Interface variants of a minibinder against a bacterial PIN-like domain protein

One arginine on the target, a bacterial nucleic acid-binding protein with a PIN-like domain, meets the starting binder in two ways, pairing with an aspartate while lying against a tyrosine. The site also offers more arginines, a glycine-containing loop and a helix with exposed leucines.

Target sequence: MSEPVVSDTGPLITLAKLNLLHLLKQLYGEVLLPQSVHEEAVIEGIRRGFEDAHTLQRFLSQERWEPIEIRHIPDDIASSHLDQGEQESIALALAVDGLLLIDEERGREAARQHGVKVRGTLGVLVHAYRVGLITADQLRFYFGQIEERTDIWISPTLCRRLLHEVLG

Starting binder, 74 residues: MTLKEFLLAFFPDITEEEVEEFLRENLEDIFYSFSDEELAELEKADFEEAEKLFSKPPRQQYLERLRKFAEENR

Here is the predicted structure of the unmutated complex.
Amino acid sequence: MSEPVVSDTGPLITLAKLNLLHLLKQLYGEVLLPQSVHEEAVIEGIRRGFEDAHTLQRFLSQERWEPIEIRHIPDDIASSHLDQGEQESIALALAVDGLLLIDEERGREAARQHGVKVRGTLGVLVHAYRVGLITADQLRFYFGQIEERTDIWISPTLCRRLLHEVLG
Amino acid sequence: MTLKEFLLAFFPDITEEEVEEFLRENLEDIFYSFSDEELAELEKADFEEAEKLFSKPPRQQYLERLRKFAEENR
């Protein structure tokens, strides 16, 4: 029985932009997302004309990954400076005792303070590499894309250092 | 200096295999605990400079976690 996996907005958007959403299915089977994450990544993204939002919508529909309504957020999470998507993502991951996919530093720290394990987009790619879903050359290419693209908000320094550590 | 190089030097009694296994689960989290400036410093650091970077919270906890991980596997 695999560990449940929950995703915040950032990893879904970035993987959609790279056309790598299929890695989530291959690695984890199913990834859960709160309603607020779906609202932000899909509904708002489509309204704003973002192509990655259409990519994500199609993928979620094909896989039948329905967003989950979060009815209760623990008080200390609800009183935090985190946005609604982050609050719901941490609450869901806590409720299912699962891994949370999240890139934003404040959200990652909040999750860890509640005992929720986290992994970012770069970590998903490294995991895919380690289990043989992508090659070393593909990992270099995708990290290069993340580093170069102005519409992807992940530290170039983190990209370079993590890649060097993994591929040596 | 890579994290693997630092951890092997810091813990001479922990094997390369144990460090590699620990890093499979913790590498990204450790790097996220550094600012971009600190990551650049670590890249150029010798052992003593890297040790100073790791002595700062929250990074200090990863040294303790690795020690415990290695003890549990013995």
């Amino acid at each position: 029985m695999s560990e449940p996996v929950v995703s915040d907005t950032g990893p879904l958007i970035t993987l959609a932009k790279l056309n790598l959403l299929h890695l989530l299915k291959q690695l984890y089977g199913e990834v859960l997302l709160p309603q607020s994450v779906h609202e932000e990544a899909v509904i708002e993204g489509i309204r704003r004309g973002f192509e990655d939002a259409h990519t994500l919508q199609r993928f979620l529909s094909q896989e039948r990954w329905e967003p989950i309504e979060i009815r209760h957020i623990p008080d200390d999470i609800a009183s935090s400076h985190l946005d609604q998507g982050e609050q719901e993502s941490i609450a869901l991951a806590l409720a299912v005792d699962g891994l949370l996919l999240i890139d934003e530093e404040r959200g990652r720290e909040a999750a860890r303070q509640h005992g929720v394990k986290v992994r970012g987009t770069l970590g998903v790619l490294v995991h895919a590499y380690r289990v043989g879903l992508i090659t070393a050359d593909q990992l270099r290419f995708y990290f290069g894309q993340i580093e170069e693209r102005t519409d992807i908000w992940i530290s170039p320094t983190l990209c370079r250092r993590l890649l060097h550590e993994v591929l040596g | 200096m890579t994290l693997k190089e630092f951890l092997l030097a810091f813990f001479p009694d922990i094997t390369e295999e144990e460090v590699e296994e620990f890093l499979r689960e913790n590498l990204e989290d450790i790097f996220y605990s550094f600012s971009d400036e600190e990551l650049a410093e670590l890249e150029k650091a010798d052992f003593e400079e890297a040790e100073k970077l790791f002595s700062k919270p929250p990074r200090q906890q990863y040294l303790e976690r690795l020690r415990k991980f290695a003890e549990e596997n013995r």

That arginine is target R108, and its partners are binder D29 and Y32. All structures here are models, and every effect on binding is computed from them rather than measured. Each step alters the parent sequence, meaning the best design so far, and is compared with it.

Step 1. D29M and Y32E change binder helix 2, where D29 forms salt bridges with target R108 and R112, and Y32 hydrogen-bonds to D103 and rests on R108 and L158. The variant ranks worse. M29 touches target V118, while E32 keeps the packing and pairs with R108. One new salt bridge probably fails to repay the lost polar contacts.

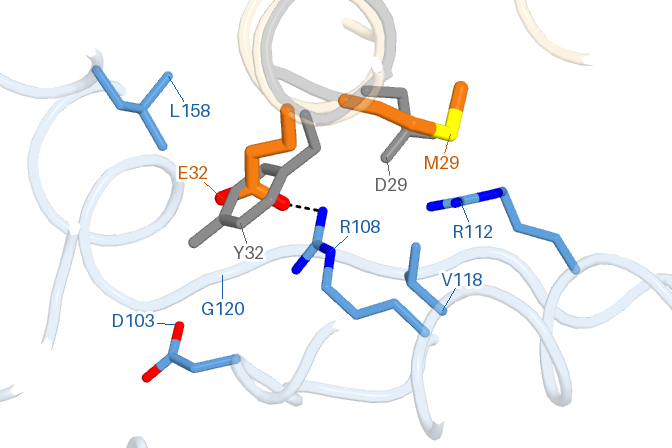
D29M and Y32E near target D103, R108, R112, V118 and L158, with old side chains gray, new ones orange and target residues blue. The close-ups each come from a single predicted structure, whose polar contacts are dashed; the discussion ignores those that don't recur across predictions.

Step 2. F31L replaces a helix 2 ring that lies against target L158, R161, L162 and E165. The modelled interface improves, and L31 enters the parent sequence. Leucine keeps all but the E165 contact; binder L42 now reaches R161, and binder K4 loses its backbone hydrogen bond to E165. A smaller aliphatic group may fit this target helix more comfortably.

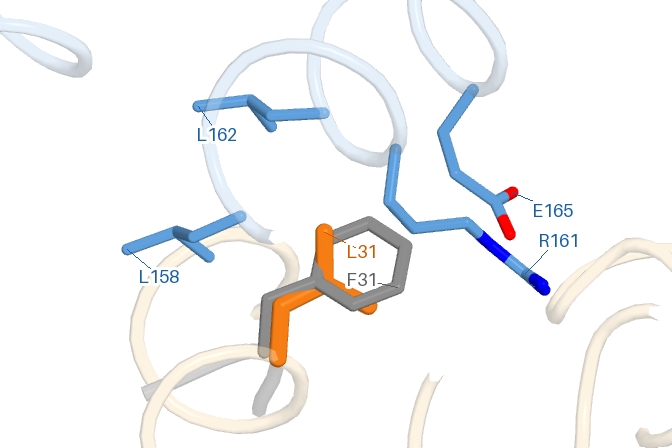
F31L beside target L158, R161, L162 and E165.

Step 3. Y32F removes the hydroxyl from a ring resting on target R108 and L158. Binding is predicted to be weaker. F32 keeps both contacts, but binder E28 now sits near the like-charged target D103. That repulsion may contribute; a lost hydrogen bond is a poor explanation, since Y32 makes none to the target in this parent sequence.

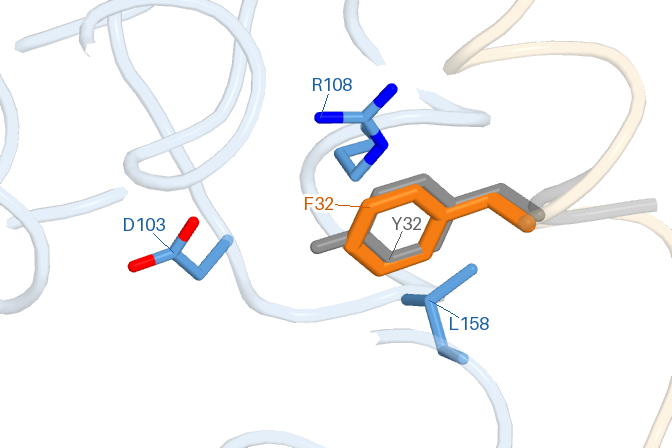
Y32F with target D103, R108 and L158.

Step 4. D29F puts a ring in place of the acid that bridges target R108 and R112. The change is predicted to destabilize the complex greatly. F29 lies against target V118 instead, and binder E28 loses its R108 salt bridge and its hydrogen bond to the G123 backbone. Nonpolar contact seems a poor substitute for this charged network.

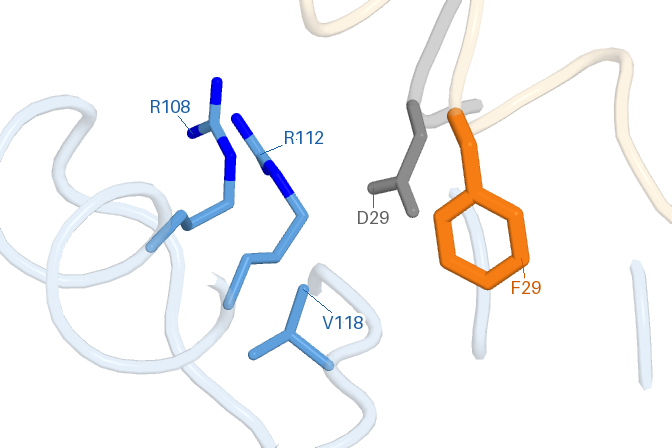
D29F among target R108, R112 and V118.

Step 5. L3N and E28N are made together. Binder L3, in helix 1, touches target E165 and bonds to it through the backbone; E28 pairs with target R108 and hydrogen-bonds to the backbone of G120 and G123. The variant ranks far worse and cannot be placed reliably on the target. Asparagine at 28 plausibly lacks the necessary reach and charge, though either change could be responsible.

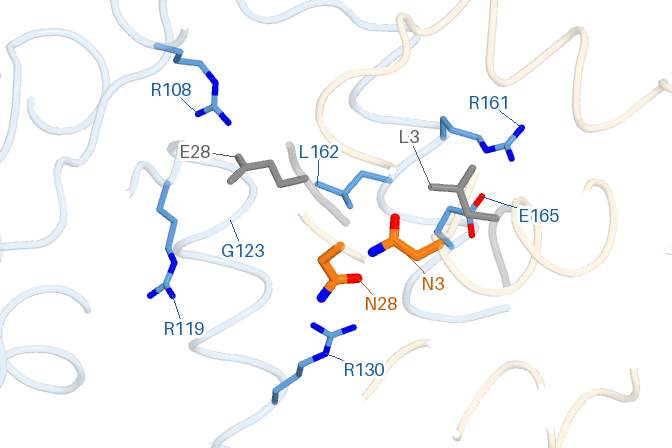
L3N and E28N laid onto the earlier pose, near target R108, G123 and E165.

Step 6. L27N and D29W replace a helix 2 leucine that contacts target L162 and E165, and the aspartate paired with R108 and R112. Predicted binding is much weaker. No trustworthy pose emerges, so the new contacts are unknown. Giving up a hydrophobic contact and two salt bridges at once is a likely cause.

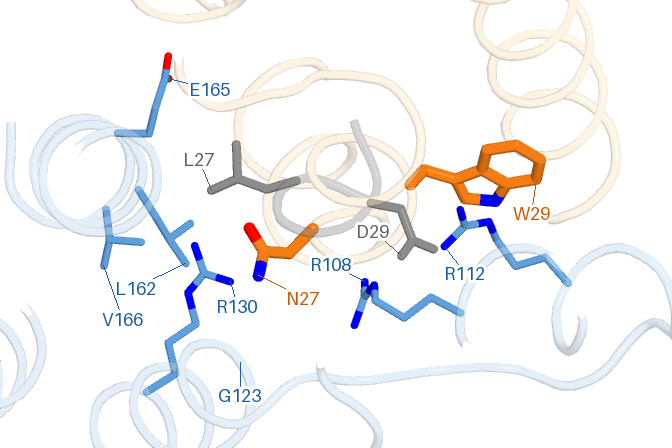
L27N and D29W overlaid on the earlier pose, with target R108, R112, L162 and E165.

Step 7. L27Y and E43Y introduce two tyrosines. Binder L27 sits against target L162 and E165, while E43, in helix 3, only grazes R161. The pair ranks far worse, and the binding geometry is uncertain. Crowding at 27 is plausible, but its effect cannot be separated from the loss of charge at 43.

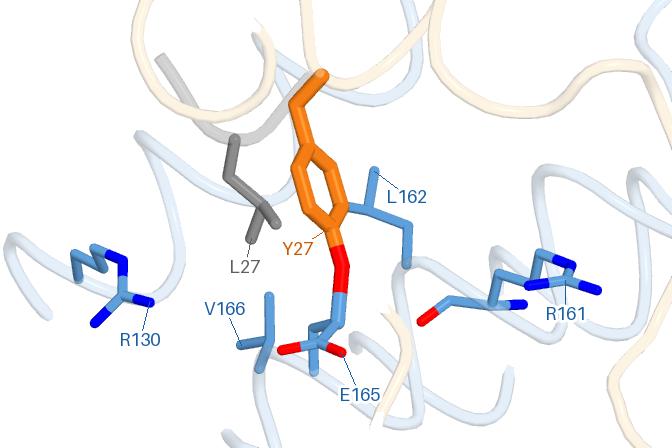
L27Y near target R130, L162, E165 and V166.

Step 8. R24E reverses the charge of a helix 2 residue lying against target R130. The ranking is essentially unchanged, and the parent sequence keeps R24. E24 hardly reaches R130, and binder E28 loses its salt bridge to R108. The opposite charges apparently never form a useful pair.

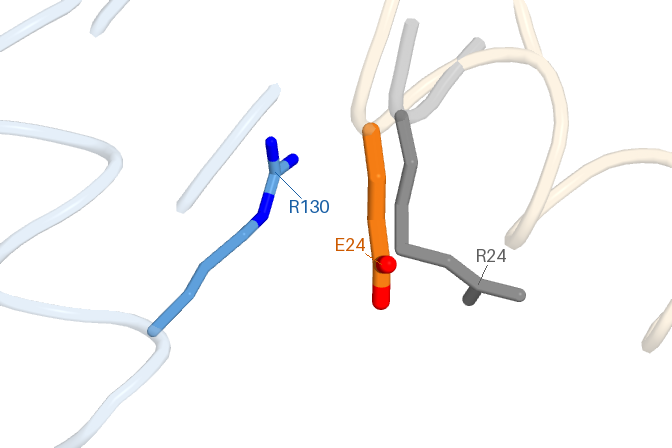
R24E beside target R130.

Step 9. R24K and Y32F alter the binder's contact with target R130 and its ring on R108 and L158. The modelled interface deteriorates. K24 only brushes R130, while F32 retains the ring's contacts. Y32F alone ranks worse in step 3, so it may be enough to account for this result.

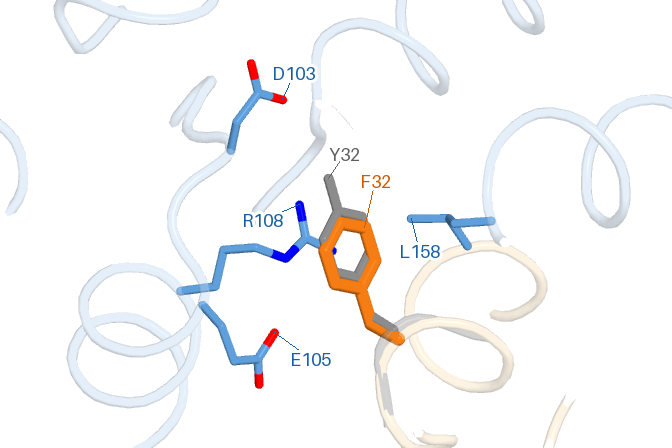
Y32F near target D103, E105, R108 and L158.

Step 10. L3K places a positive charge where leucine touches target E165 and makes a backbone hydrogen bond to it. The variant is predicted to bind far more weakly. With no dependable pose, contacts cannot explain why. Lysine might disturb the start of helix 1 or be repelled by nearby target R161.

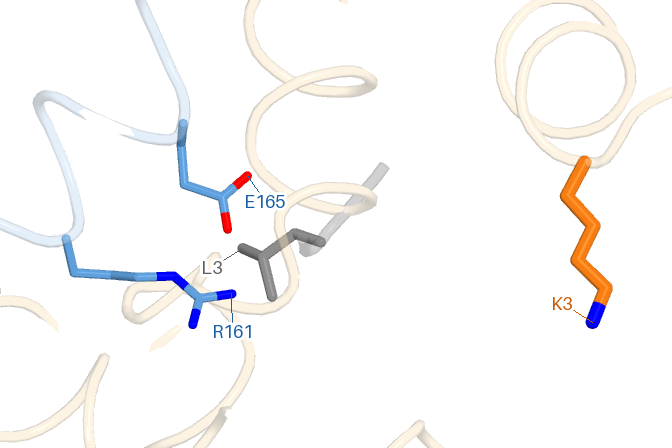
L3K superimposed on the earlier pose, with target R161 and E165.

Step 11. L3I and Y32E change the leucine at target E165 and the tyrosine on R108 and L158. Together they are predicted to destabilize the complex. Both new residues keep the old contacts, and E32 forms no salt bridge. Binder T2 gains contact with E165 and binder E25 pairs with R119, but E28 loses its bond to the target G123 backbone, a loss that may outweigh the gains.

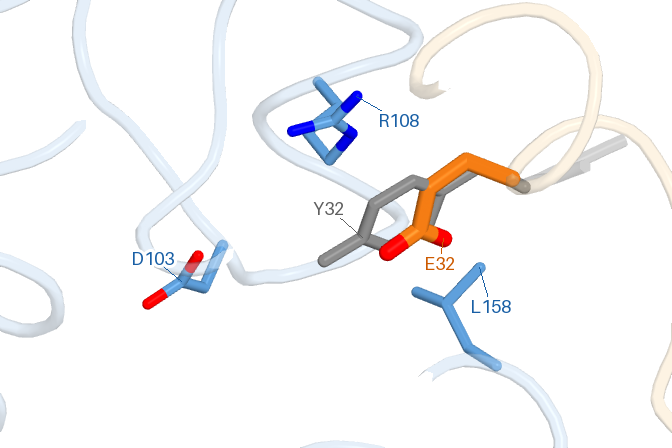
Y32E with target D103, R108 and L158.

Step 12. L31M puts a longer, flexible chain where leucine meets target L158, R161 and L162. Predicted binding stays about level, and L31 is retained. M31 trades L158 for E165. Binder Y32 regains its D103 hydrogen bond, L42 leaves R161, and E28 exchanges its G123 bond for packing against R119 and G123. These shifts appear to cancel.

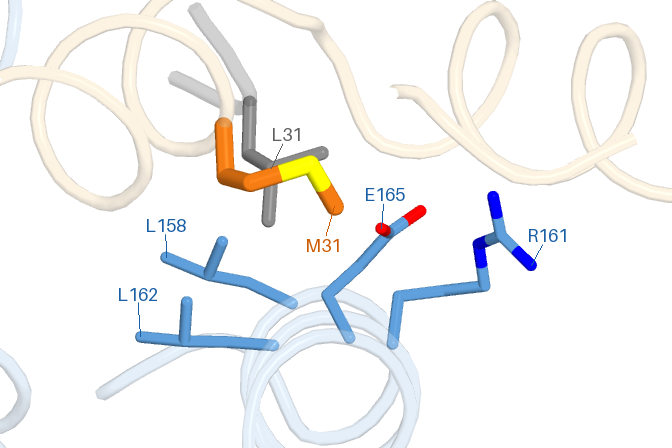
L31M against target L158, R161, L162 and E165.

Step 13. D29Q and D36S remove two binder acids: D29 pairs with target R108 and R112, and D36, in helix 3, hydrogen-bonds to S155 and touches T157. The modelled interface deteriorates sharply. Q29 merely skims target V118, S36 bonds to E105 instead, and binder E28 loses its G123 bond while reaching L162. The missing salt bridges probably matter, as in step 4, though D36S may share the blame.

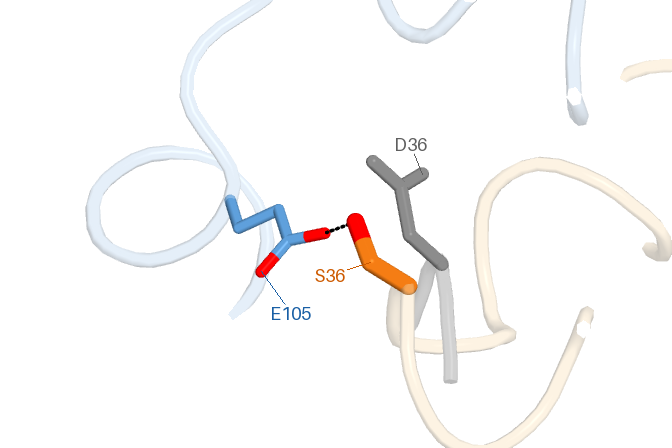
D36S beside target E105, with the old binder laid onto the new pose.

Step 14. E28R reverses the charge that engages target R108 and the backbone of G120 and G123. The variant ranks far worse, and its placement is unreliable. Arginine cannot accept hydrogen bonds from backbone amides as a carboxylate does, and it would be expected to repel R108.

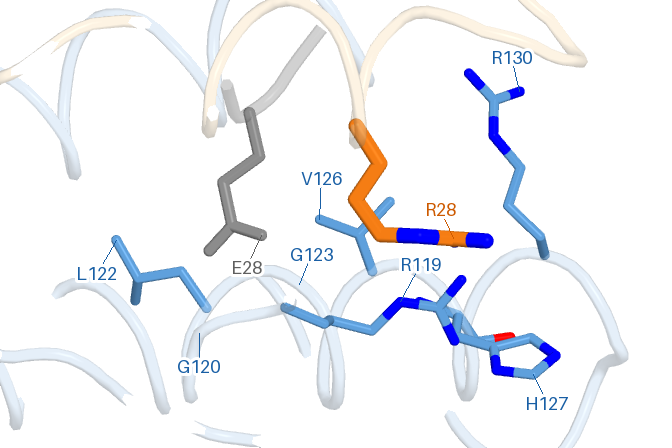
E28R near target R119, G120, L122 and G123.

Step 15. Y32S swaps the ring on target R108 and L158 for a small polar group. The variant is predicted to bind more tightly and becomes the parent sequence. S32 hydrogen-bonds to target R108 and R112. Binder E25 pairs with R119, and E28 settles against L122 and G123 while losing its G123 bond, so that bond is apparently dispensable. A compact hydroxyl may suit the arginines better than a ring or the longer glutamate.

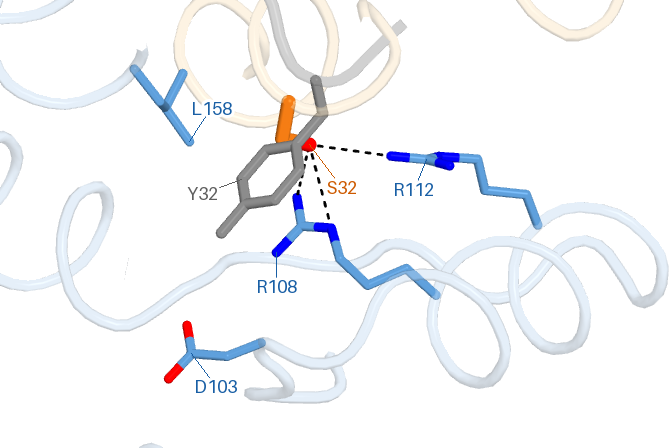
Y32S among target D103, R108, R112 and L158.

Step 16. L3T and Y62F change the leucine against target E165 and a helix 5 tyrosine that hydrogen-bonds to R112. The pair is predicted to stabilize the complex, and both are kept. T3 retains the backbone bond to E165 and adds one from its side chain, while F62 rests on R112. Binder Q61 bonds to E109 and touches R112. Against this, binder R65 approaches the like-charged R112, S32 loses both hydrogen bonds, and D29 loses a backbone bond to R112. The new contacts presumably outweigh these costs, but neither change can be credited alone.

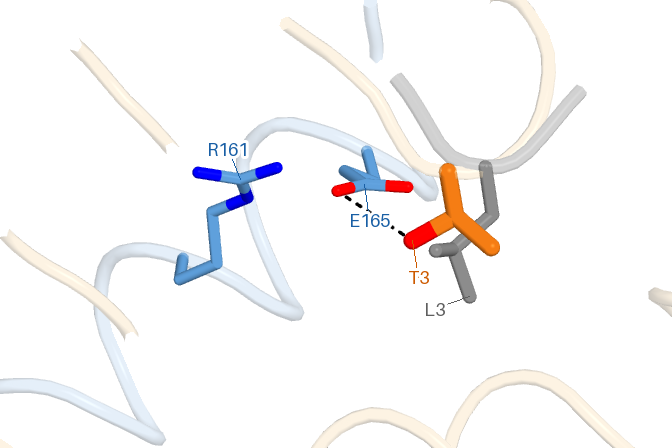
L3T with target R161 and E165.

The best design of the series carries L3T, F31L, Y32S and Y62F. It ranks far better than the start, and its interface is predicted with confidence.

Final sequence: MTTKEFLLAFFPDITEEEVEEFLRENLEDILSSFSDEELAELEKADFEEAEKLFSKPPRQQFLERLRKFAEENR

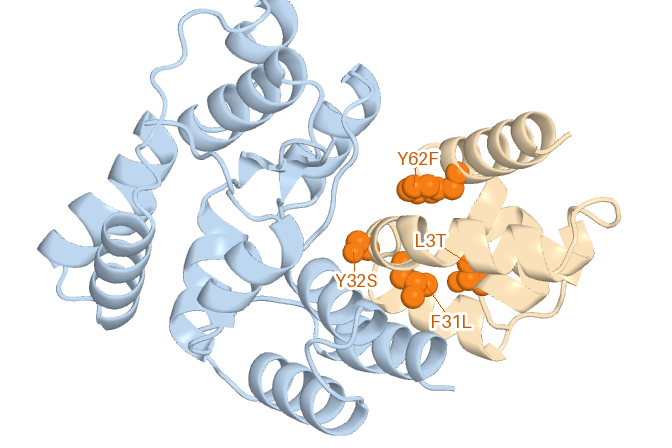
The whole final complex, with the target pale blue, the binder pale orange and side chains that differ from the start as orange spheres.

The predictions favor an acidic center on binder helix 2, with E28 engaging target R108 and the G120 backbone, and D29 bridging R108 and R112. Beside it they favor aliphatic side chains: binder L27, L31, L39 and L42 cover the target helix from T157 to E165, and methionine does about as well as leucine at 31. Serine is the best residue tried at binder position 32, although its hydrogen bonds do not persist in the final model. At the edges, binder T3 on target E165 and F62 on R112 are favored as a pair, and binder D36 keeps its hydrogen bond to S155.

The clearest things to avoid are a positive charge at binder position 28, lysine at 3, and loss of the acid at 29. Phenylalanine at 32 carries a smaller penalty. Replacing L27 or D36 also looks risky, though that evidence comes only from paired changes.